The target is a plasmid stabilization protein from the Parcubacteria group, possibly a single domain of it.

Target sequence: MTRIFFRPKALAGLGVAPRKYQLIINEAIRILEQGLFPPHTKKLEDSMDGYRTRVGRWRILFTLKSGEIEVVDIFLKKGKSDYKRRY

The site spans the target's N-terminal loop and strand (M1 to F6), helical residues between P8 and E33, and the strand residue E70. The binder is a 125-residue nanobody, numbered sequentially along its chain.

Starting sequence: QVQLQESGGGLVQAGGSLRLSCAASGGTSSIDAVGWFRQAPGKEREFVAASLASGAFTYYADSVRGRFTISRDNAKNTVYLEMNSLKPEDTAVYYCAARAKGDEIVVDGPDYDFWGQGTQVTVSS

Predicted complex (target, then binder):
């Protein structure tokens, strides 16, 4: 069974997202739990086991290892983003 | 300190519906997750549903997905579990649980900080 962890900043980011994006992000996390990648997911080369999923201008940063999903950050991309600093 | 009070349990026929309430008081601004758990006689307590980030994230055990809905009224500091299409297998004591802000959370894990006393739900066949 896949465990899902949320870091506090990921919860804060999700909480300020518009409701329609909250619903889409919820579904993306459910897809991850099923062992699949949501659309628009890329592995980040500068992060150990780090991934990024894009939903419109929103980004879900997570790690995936050993049956665990850690949701690191959820944020609105406002320009250049340094994903490494967010981990 | 946070206190949780469940209500809304009772006896219902199979196929029926109930709505459970979890009223929170005392320091509730520090709460970032509320979950529902249940325990049937002779069984271990199991996860039912969770509401995180003031309802922005909801998650359900597979056994209740599509039949149960978790929601909240932030003005009343109350979380609800709407239970539809109830089955005899849903018979249990239902517990509300809450988690303080600041720590990473396992959505369906045992690391909730505050627990209510429970409310009995009995579904007759």
């Amino acid at each position: 069974m896949t465990r899902i962890f949320f870091r506090p900043k990921a919860l804060a980011g999700l909480g300020v997202a518009p409701r329609k994006y909250q619903l889409i992000i919820n579904e993306a996390i459910r897809i991850l739990e099923q062992g699949l990648f949501p659309p628009h997911t890329k592995k980040l080369e500068d992060s150990m086991d780090g991934y990024r999923t894009r939903v419109g201008r929103w980004r879900i940063l997570f790690t995936l290892k050993s049956g665990e999903i850690e949701v690191v950050d959820i944020f609105l991309k406002k320009g250049k983003s340094d994903y490494k600093r967010r981990y | 300190q946070v206190q949780l009070q469940e209500s809304g349990g009772g006896l219902v026929q199979a196929g029926g519906s109930l709505r459970l309430s979890c009223a929170a008081s005392g320091g509730t601004s520090s709460i970032d997750a509320v979950g529902w758990f249940r325990q049937a006689p002779g069984k271990e307590r199991e996860f039912v549903a969770a509401s995180l980030a003031s309802g922005a994230f909801t998650y359900y055990a597979d056994s209740v997905r599509g039949r149960f809905t978790i929601s909240r009224d932030n003005a009343k500091n109350t979380v609800y579990l709407e239970m539809n299409s109830l089955k005899p297998e849903d018979t249990a004591v239902y517990y509300c649980a809450a988690r303080a802000k600041g720590d990473e959370i396992v959505v369906d894990g045992p690391d909730y900080d505050f627990w209510g006393q429970g409310t009995q739900v009995t579904v007759s066949s």

Nothing here is measured in a laboratory: all structures and outcomes are computed. Each candidate substitutes binder residues in the incumbent, the best design so far. The first incumbent is the starting design, which the model cannot place reliably on the target.

## Candidate 1

F57D replaces a CDR2 phenylalanine, which has no assignable contacts, with an acidic residue. The predicted binding outlook is negative, and the starting design stays. Neither version docks reliably, so contacts offer no explanation.

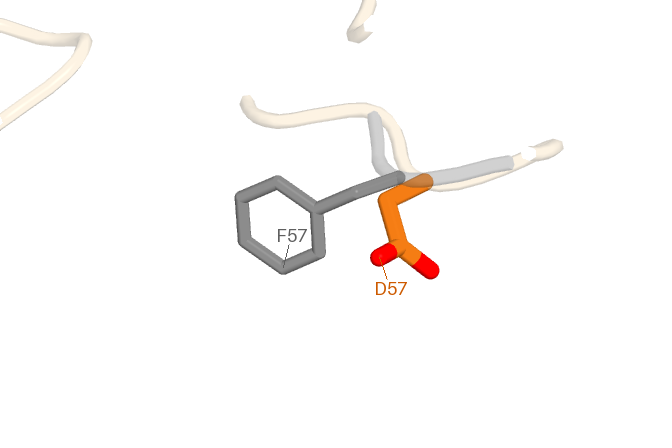
F57D, with the old binder laid onto the new pose and no target residue near enough to draw; close-ups show old side chains gray, new ones orange and target residues blue. Only one of the repeated predictions is pictured each time, with dashes for its possible hydrogen bonds; a bond that most other predictions lack is treated as absent in the text.

## Candidate 2

E104R reverses a charge in CDR3, where the glutamate has no defined contacts. The substitution is expected to strengthen binding and is carried forward. A pose emerges in which R104 packs against target F5 and forms a salt bridge with target E70, a carboxylate that probably repelled the glutamate.

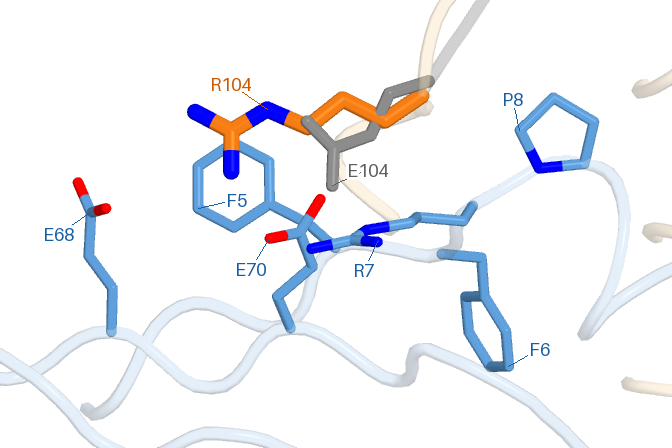
E104R near target F5, F6 and E70.

## Candidate 3

I105L alters a CDR3 residue whose backbone hydrogen-bonds to that of target F6. Predicted binding weakens, and the incumbent stands. The pose becomes uncertain, for no evident reason, since leucine offers the same backbone groups.

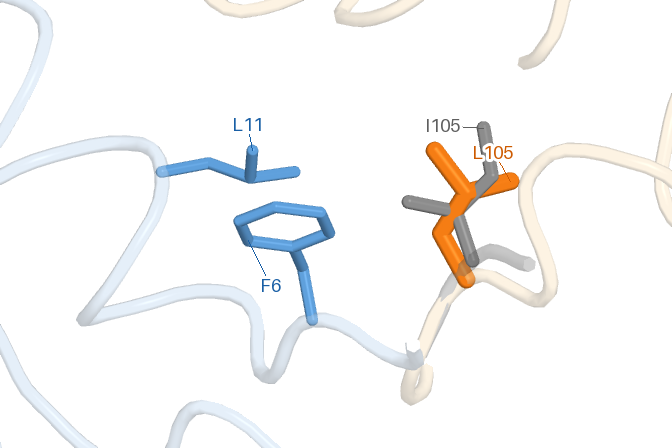
I105L near target F6 and L11.

## Candidate 4

I105V shortens the same residue, whose contact is the backbone bond to target F6. Against the incumbent, it is predicted to lose on binding and is dropped. V105 keeps that bond and packs against target L11, but binder V107 loses its packing on target I4, which may outweigh the gain.

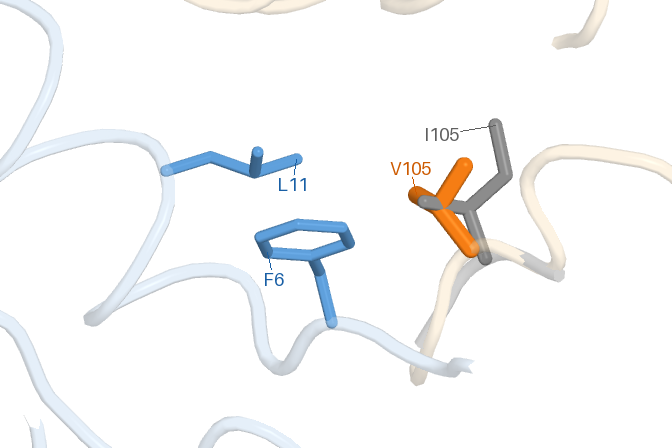
I105V near target F6 and L11.

## Candidate 5

A56G, F57Y and I105L come together. Beforehand, A56 packs against target L14 and Q22, and its backbone hydrogen-bonds to N26. F57 lies against target F6, L14, N26 and I29, and I105 pairs with the F6 backbone. Predicted affinity improves, and all three are carried forward.

G56 only grazes target N26. Y57 gives up L14 but hydrogen-bonds to target E33, while L105 keeps its backbone bond and adds packing on target L11. Binder S54 now packs against target L11 and L14 and bonds to the L11 backbone. In exchange, binder A53, T58 and Y59 lose contacts with L11, N26 and E33, respectively. Tyrosine plausibly suits a greasy patch with an acidic rim, but no single substitution can be credited. I105L lost on its own, so its effect may depend on its neighbors.

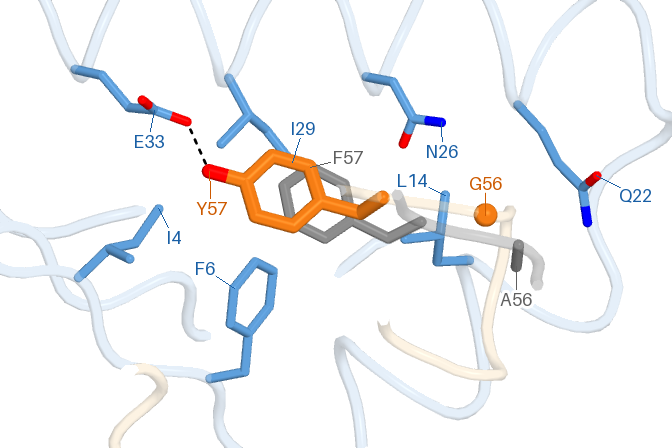
F57Y and A56G near target F6, L14, Q22, N26, I29 and E33.

## Candidate 6

A53L enlarges a CDR2 residue that lacks a stable target contact. With it in place, predicted binding is about the same, and the incumbent is kept. L53 also finds no partner, which probably explains the tie. Binder R65 gains packing on target M1, while binder S54 loses it on L14.

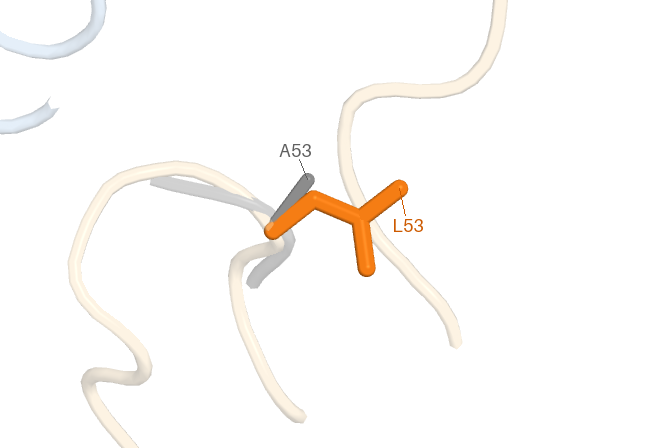
A53L, with no target residue near enough to draw.

## Candidate 7

D32N neutralizes a CDR1 aspartate that just brushes target L11. The predicted outlook is strongly negative, and the candidate is dropped. N32 makes no lasting contact, the pose shifts, and binder S54 loses its hold on target L11 and L14. The aspartate may support the binding loops indirectly.

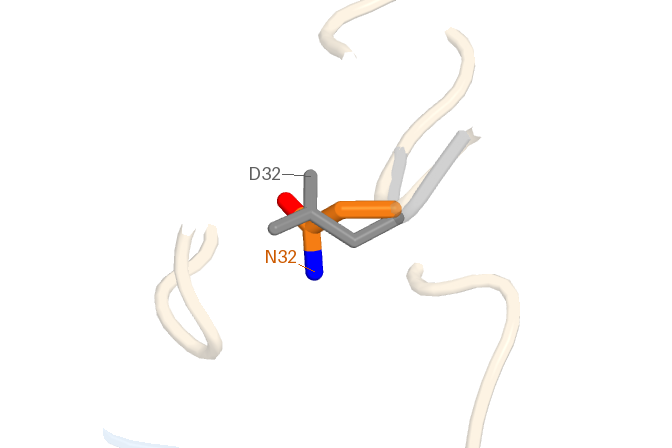
D32N, with the old binder laid onto the new pose and no target residue near enough to draw.

## Candidate 8

R104E and L105V alter the arginine that engages target F5 and E70 and the leucine that engages F6 and L11. The pair is expected to weaken binding greatly and is not kept. No reliable pose remains. Placing an acid near target E70 is a likely cause, though the valine may contribute.

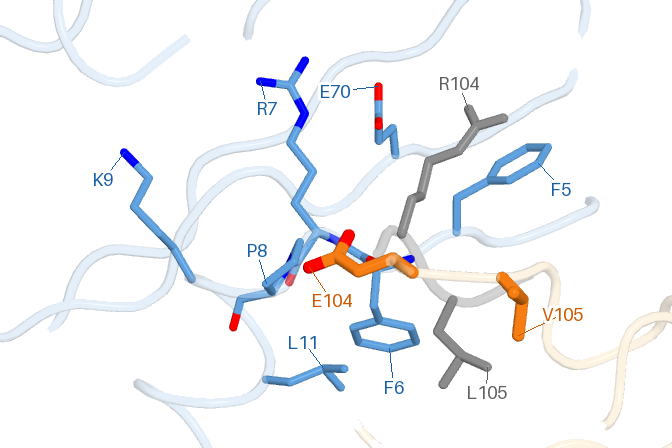
R104E and L105V, laid onto the earlier pose near target F5, F6, L11 and E70.

## Candidate 9

L52I, Y57F and R104S are combined. L52 packs against target F6 and L11, Y57 against F6, N26 and I29 with a hydrogen bond to E33, and R104 engages F5 and E70. Predicted binding weakens, and the incumbent stands.

I52 only skims target L11, F57 regains L14 but cannot bond to E33, and S104 loses the salt bridge. Binder S54 also lets go of target L11 and L14. Binder A53, Y59 and V106 gain contacts with L14, E33 and R3, respectively, apparently without making up the difference.

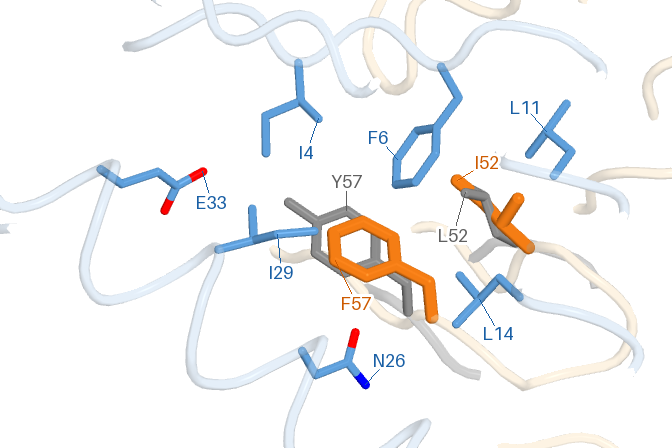
Y57F and L52I near target F6, L11, L14, N26, I29 and E33.

## Candidate 10

Y57G, V106P and V107Y are combined. Y57 sits between target F6 and E33, V106 packs against F5, and V107 packs against I4 and F6 while pairing with the I4 backbone. Against the incumbent, the set is predicted to lose heavily and is discarded. The model no longer settles on a pose. Glycine removes the ring, proline may distort the backbone pairing, and tyrosine may crowd it; these effects cannot be separated.

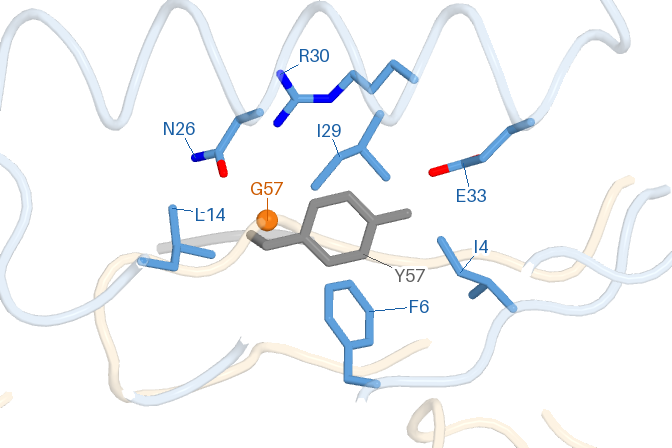
Y57G, laid onto the earlier pose near target F6, N26, I29 and E33.

## Candidate 11

Y57F, R104E and L105I restore starting residues at positions that contact target E33, E70 and L11, respectively, among others. Predicted affinity worsens sharply, and the incumbent stays. Docking is again uncertain, as in the starting design, which also has glutamate at 104.

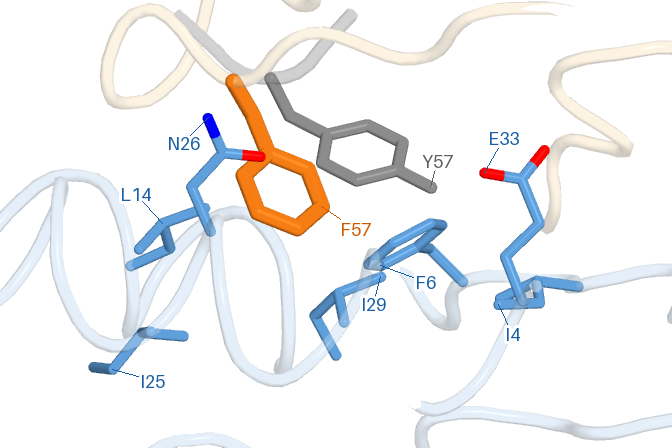
Y57F near target F6, L14, N26, I29 and E33.

## Candidate 12

L52A trims the leucine lying against target F6 and L11, and R99E reverses a CDR3 charge with no stable target contact. With both in place, predicted binding is far weaker, and neither is kept. No dependable pose forms. Lost hydrophobic packing could be responsible, as could an indirect effect of the charge on CDR3.

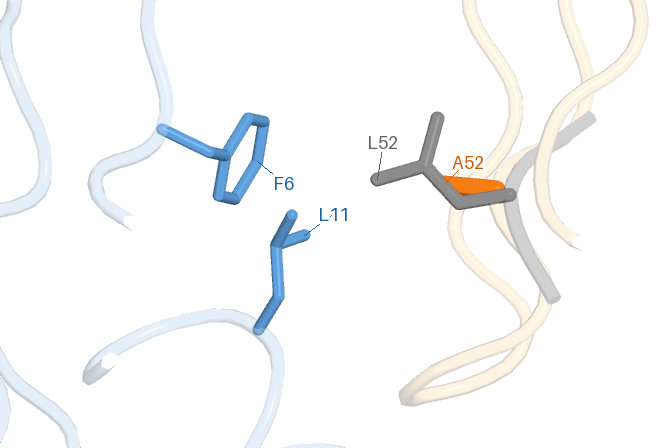
L52A, laid onto the earlier pose near target F6 and L11.

## Candidate 13

Y57L replaces the tyrosine that packs against target F6, N26 and I29 and bonds to E33. The predicted outlook is strongly negative, and tyrosine stays. The binder cannot be placed reliably, suggesting that hydrophobicity is insufficient here: leucine lacks both the flat ring and the hydroxyl.

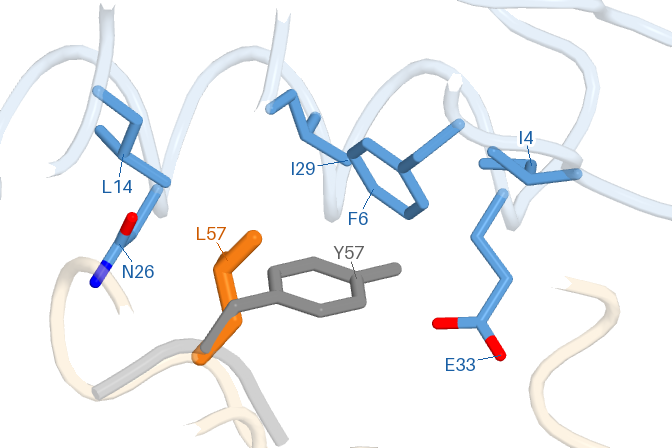
Y57L near target F6, N26, I29 and E33.

## Candidate 14

S54R and A100V come together. S54 packs against target L11 and L14 and bonds to the L11 backbone, while A100 in CDR3 has no stable target contact. The pair is expected to strengthen binding greatly and becomes the incumbent. R54 only grazes target L14 and G15, and V100 makes no lasting contact. The contacts do not explain the gain, and neither substitution is tested alone.

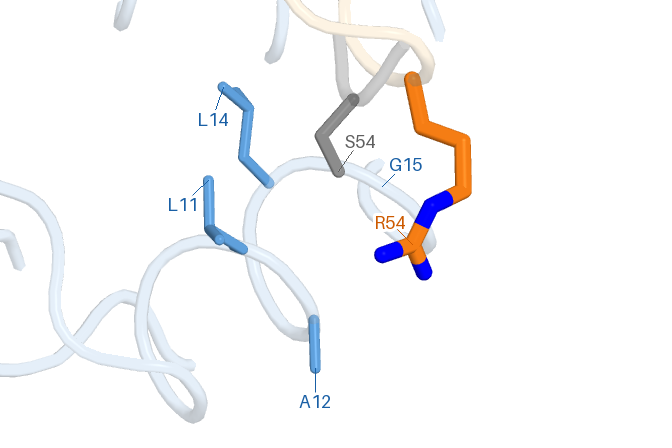
S54R near target L11, A12, L14 and G15.

## Candidate 15

R104L replaces the arginine that packs against target F5 and E70 and forms the salt bridge. Predicted binding weakens sharply, and arginine stays. L104 holds no stable contact, and binder D62 loses its hydrogen bond to the target M1 backbone. The position appears to need arginine's charge and reach, beyond simply avoiding an acid.

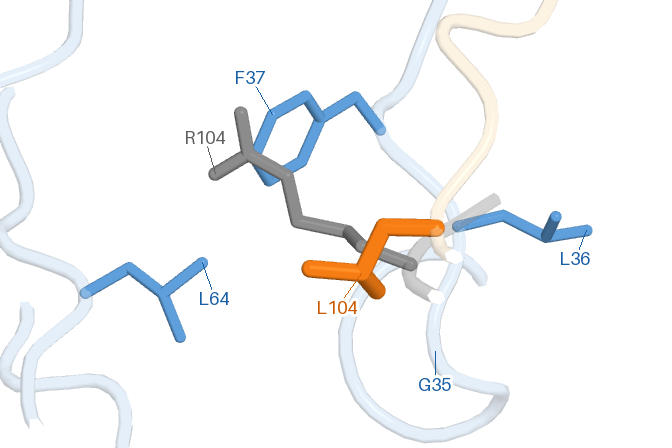
R104L, with the old binder laid onto the new pose, near target G35, L36, F37 and L64.

## Candidate 16

G56A, Y57F and R104E are combined. G56 brushes target R19 and N26, while Y57 and R104 bond to E33 and E70, respectively. Against the incumbent, the set is predicted to lose heavily and is dropped. The pose is unresolved, as in every design with E104, although the other substitutions may share the blame.

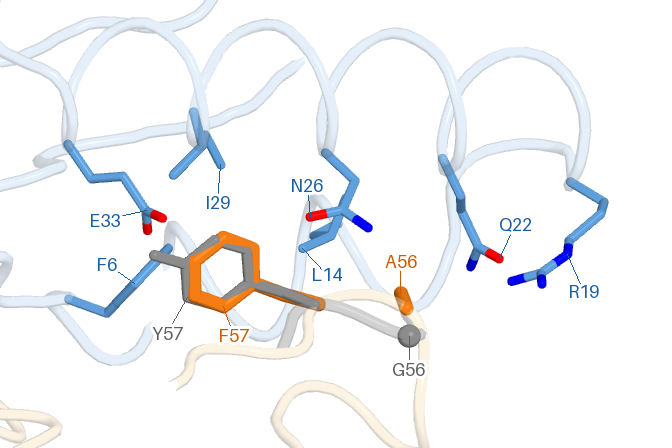
Y57F and G56A near target F6, R19, N26, I29 and E33.

## Candidate 17

Y59L replaces a CDR2 tyrosine that hydrogen-bonds to the target T2 backbone and packs against I4 and E33. Predicted affinity worsens sharply, and the incumbent stays. L59 retains only the E33 packing. Binder Y57 gains contact with target R30, but binder D62 loses its bond to M1. The tyrosine probably helps anchor the target's N-terminus.

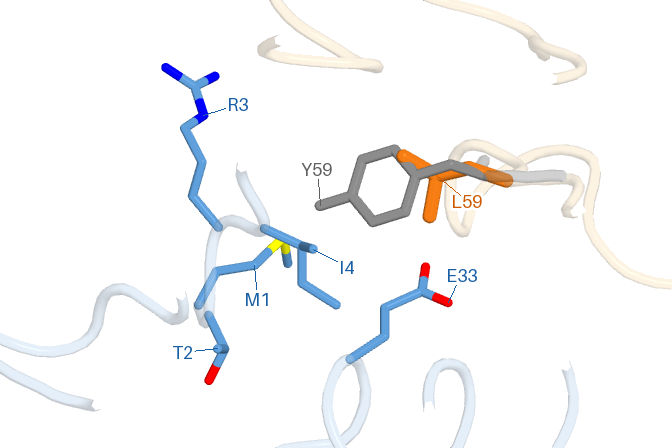
Y59L near target M1, T2, I4 and E33.

## What the target asks of a binder

The best design is candidate 14, which carries S54R, A56G, F57Y, A100V, E104R and I105L. Its predicted binding is far better than that of the start, and its modelled interface is moderately confident.

Final sequence: QVQLQESGGGLVQAGGSLRLSCAASGGTSSIDAVGWFRQAPGKEREFVAASLARGGYTYYADSVRGRFTISRDNAKNTVYLEMNSLKPEDTAVYYCAARVKGDRLVVDGPDYDFWGQGTQVTVSS

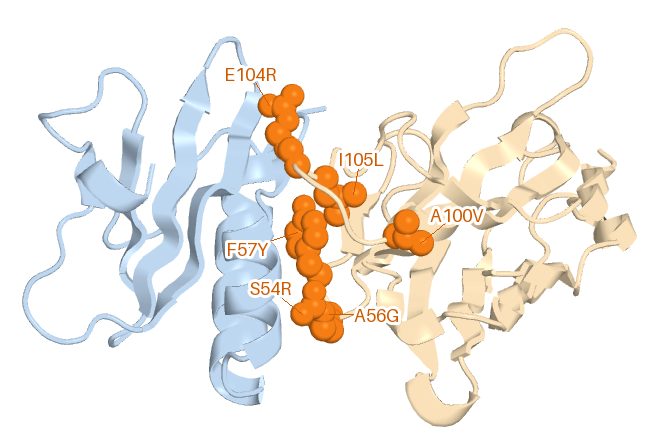
The final complex, with the target pale blue, the binder pale orange and side chains that differ from the start as orange spheres.

The predictions favor a CDR3 that runs along the target's first strand. Binder L105 and V107 pair with the backbones of target F6 and I4, and binder V106 covers F5. Charges flank this stretch: binder R104 meets target E70, and binder D108, never varied, meets target R3.

In CDR2, the predictions favor leucine at 52 against target F6 and L11, tyrosine at 57 to pack on F6, N26 and I29 and reach E33, and tyrosine at 59 against T2, I4 and E33. The binder G55 backbone bonds to target N26, while framework D62 and R65 engage target M1 and E33, respectively. R54 and V100 are favored as a pair, for reasons that remain unclear.

The clearest things to avoid, on these predictions, are glutamate or leucine at binder position 104, leucine in place of the tyrosine at 57 or 59, and asparagine at 32, even though D32 makes little direct contact.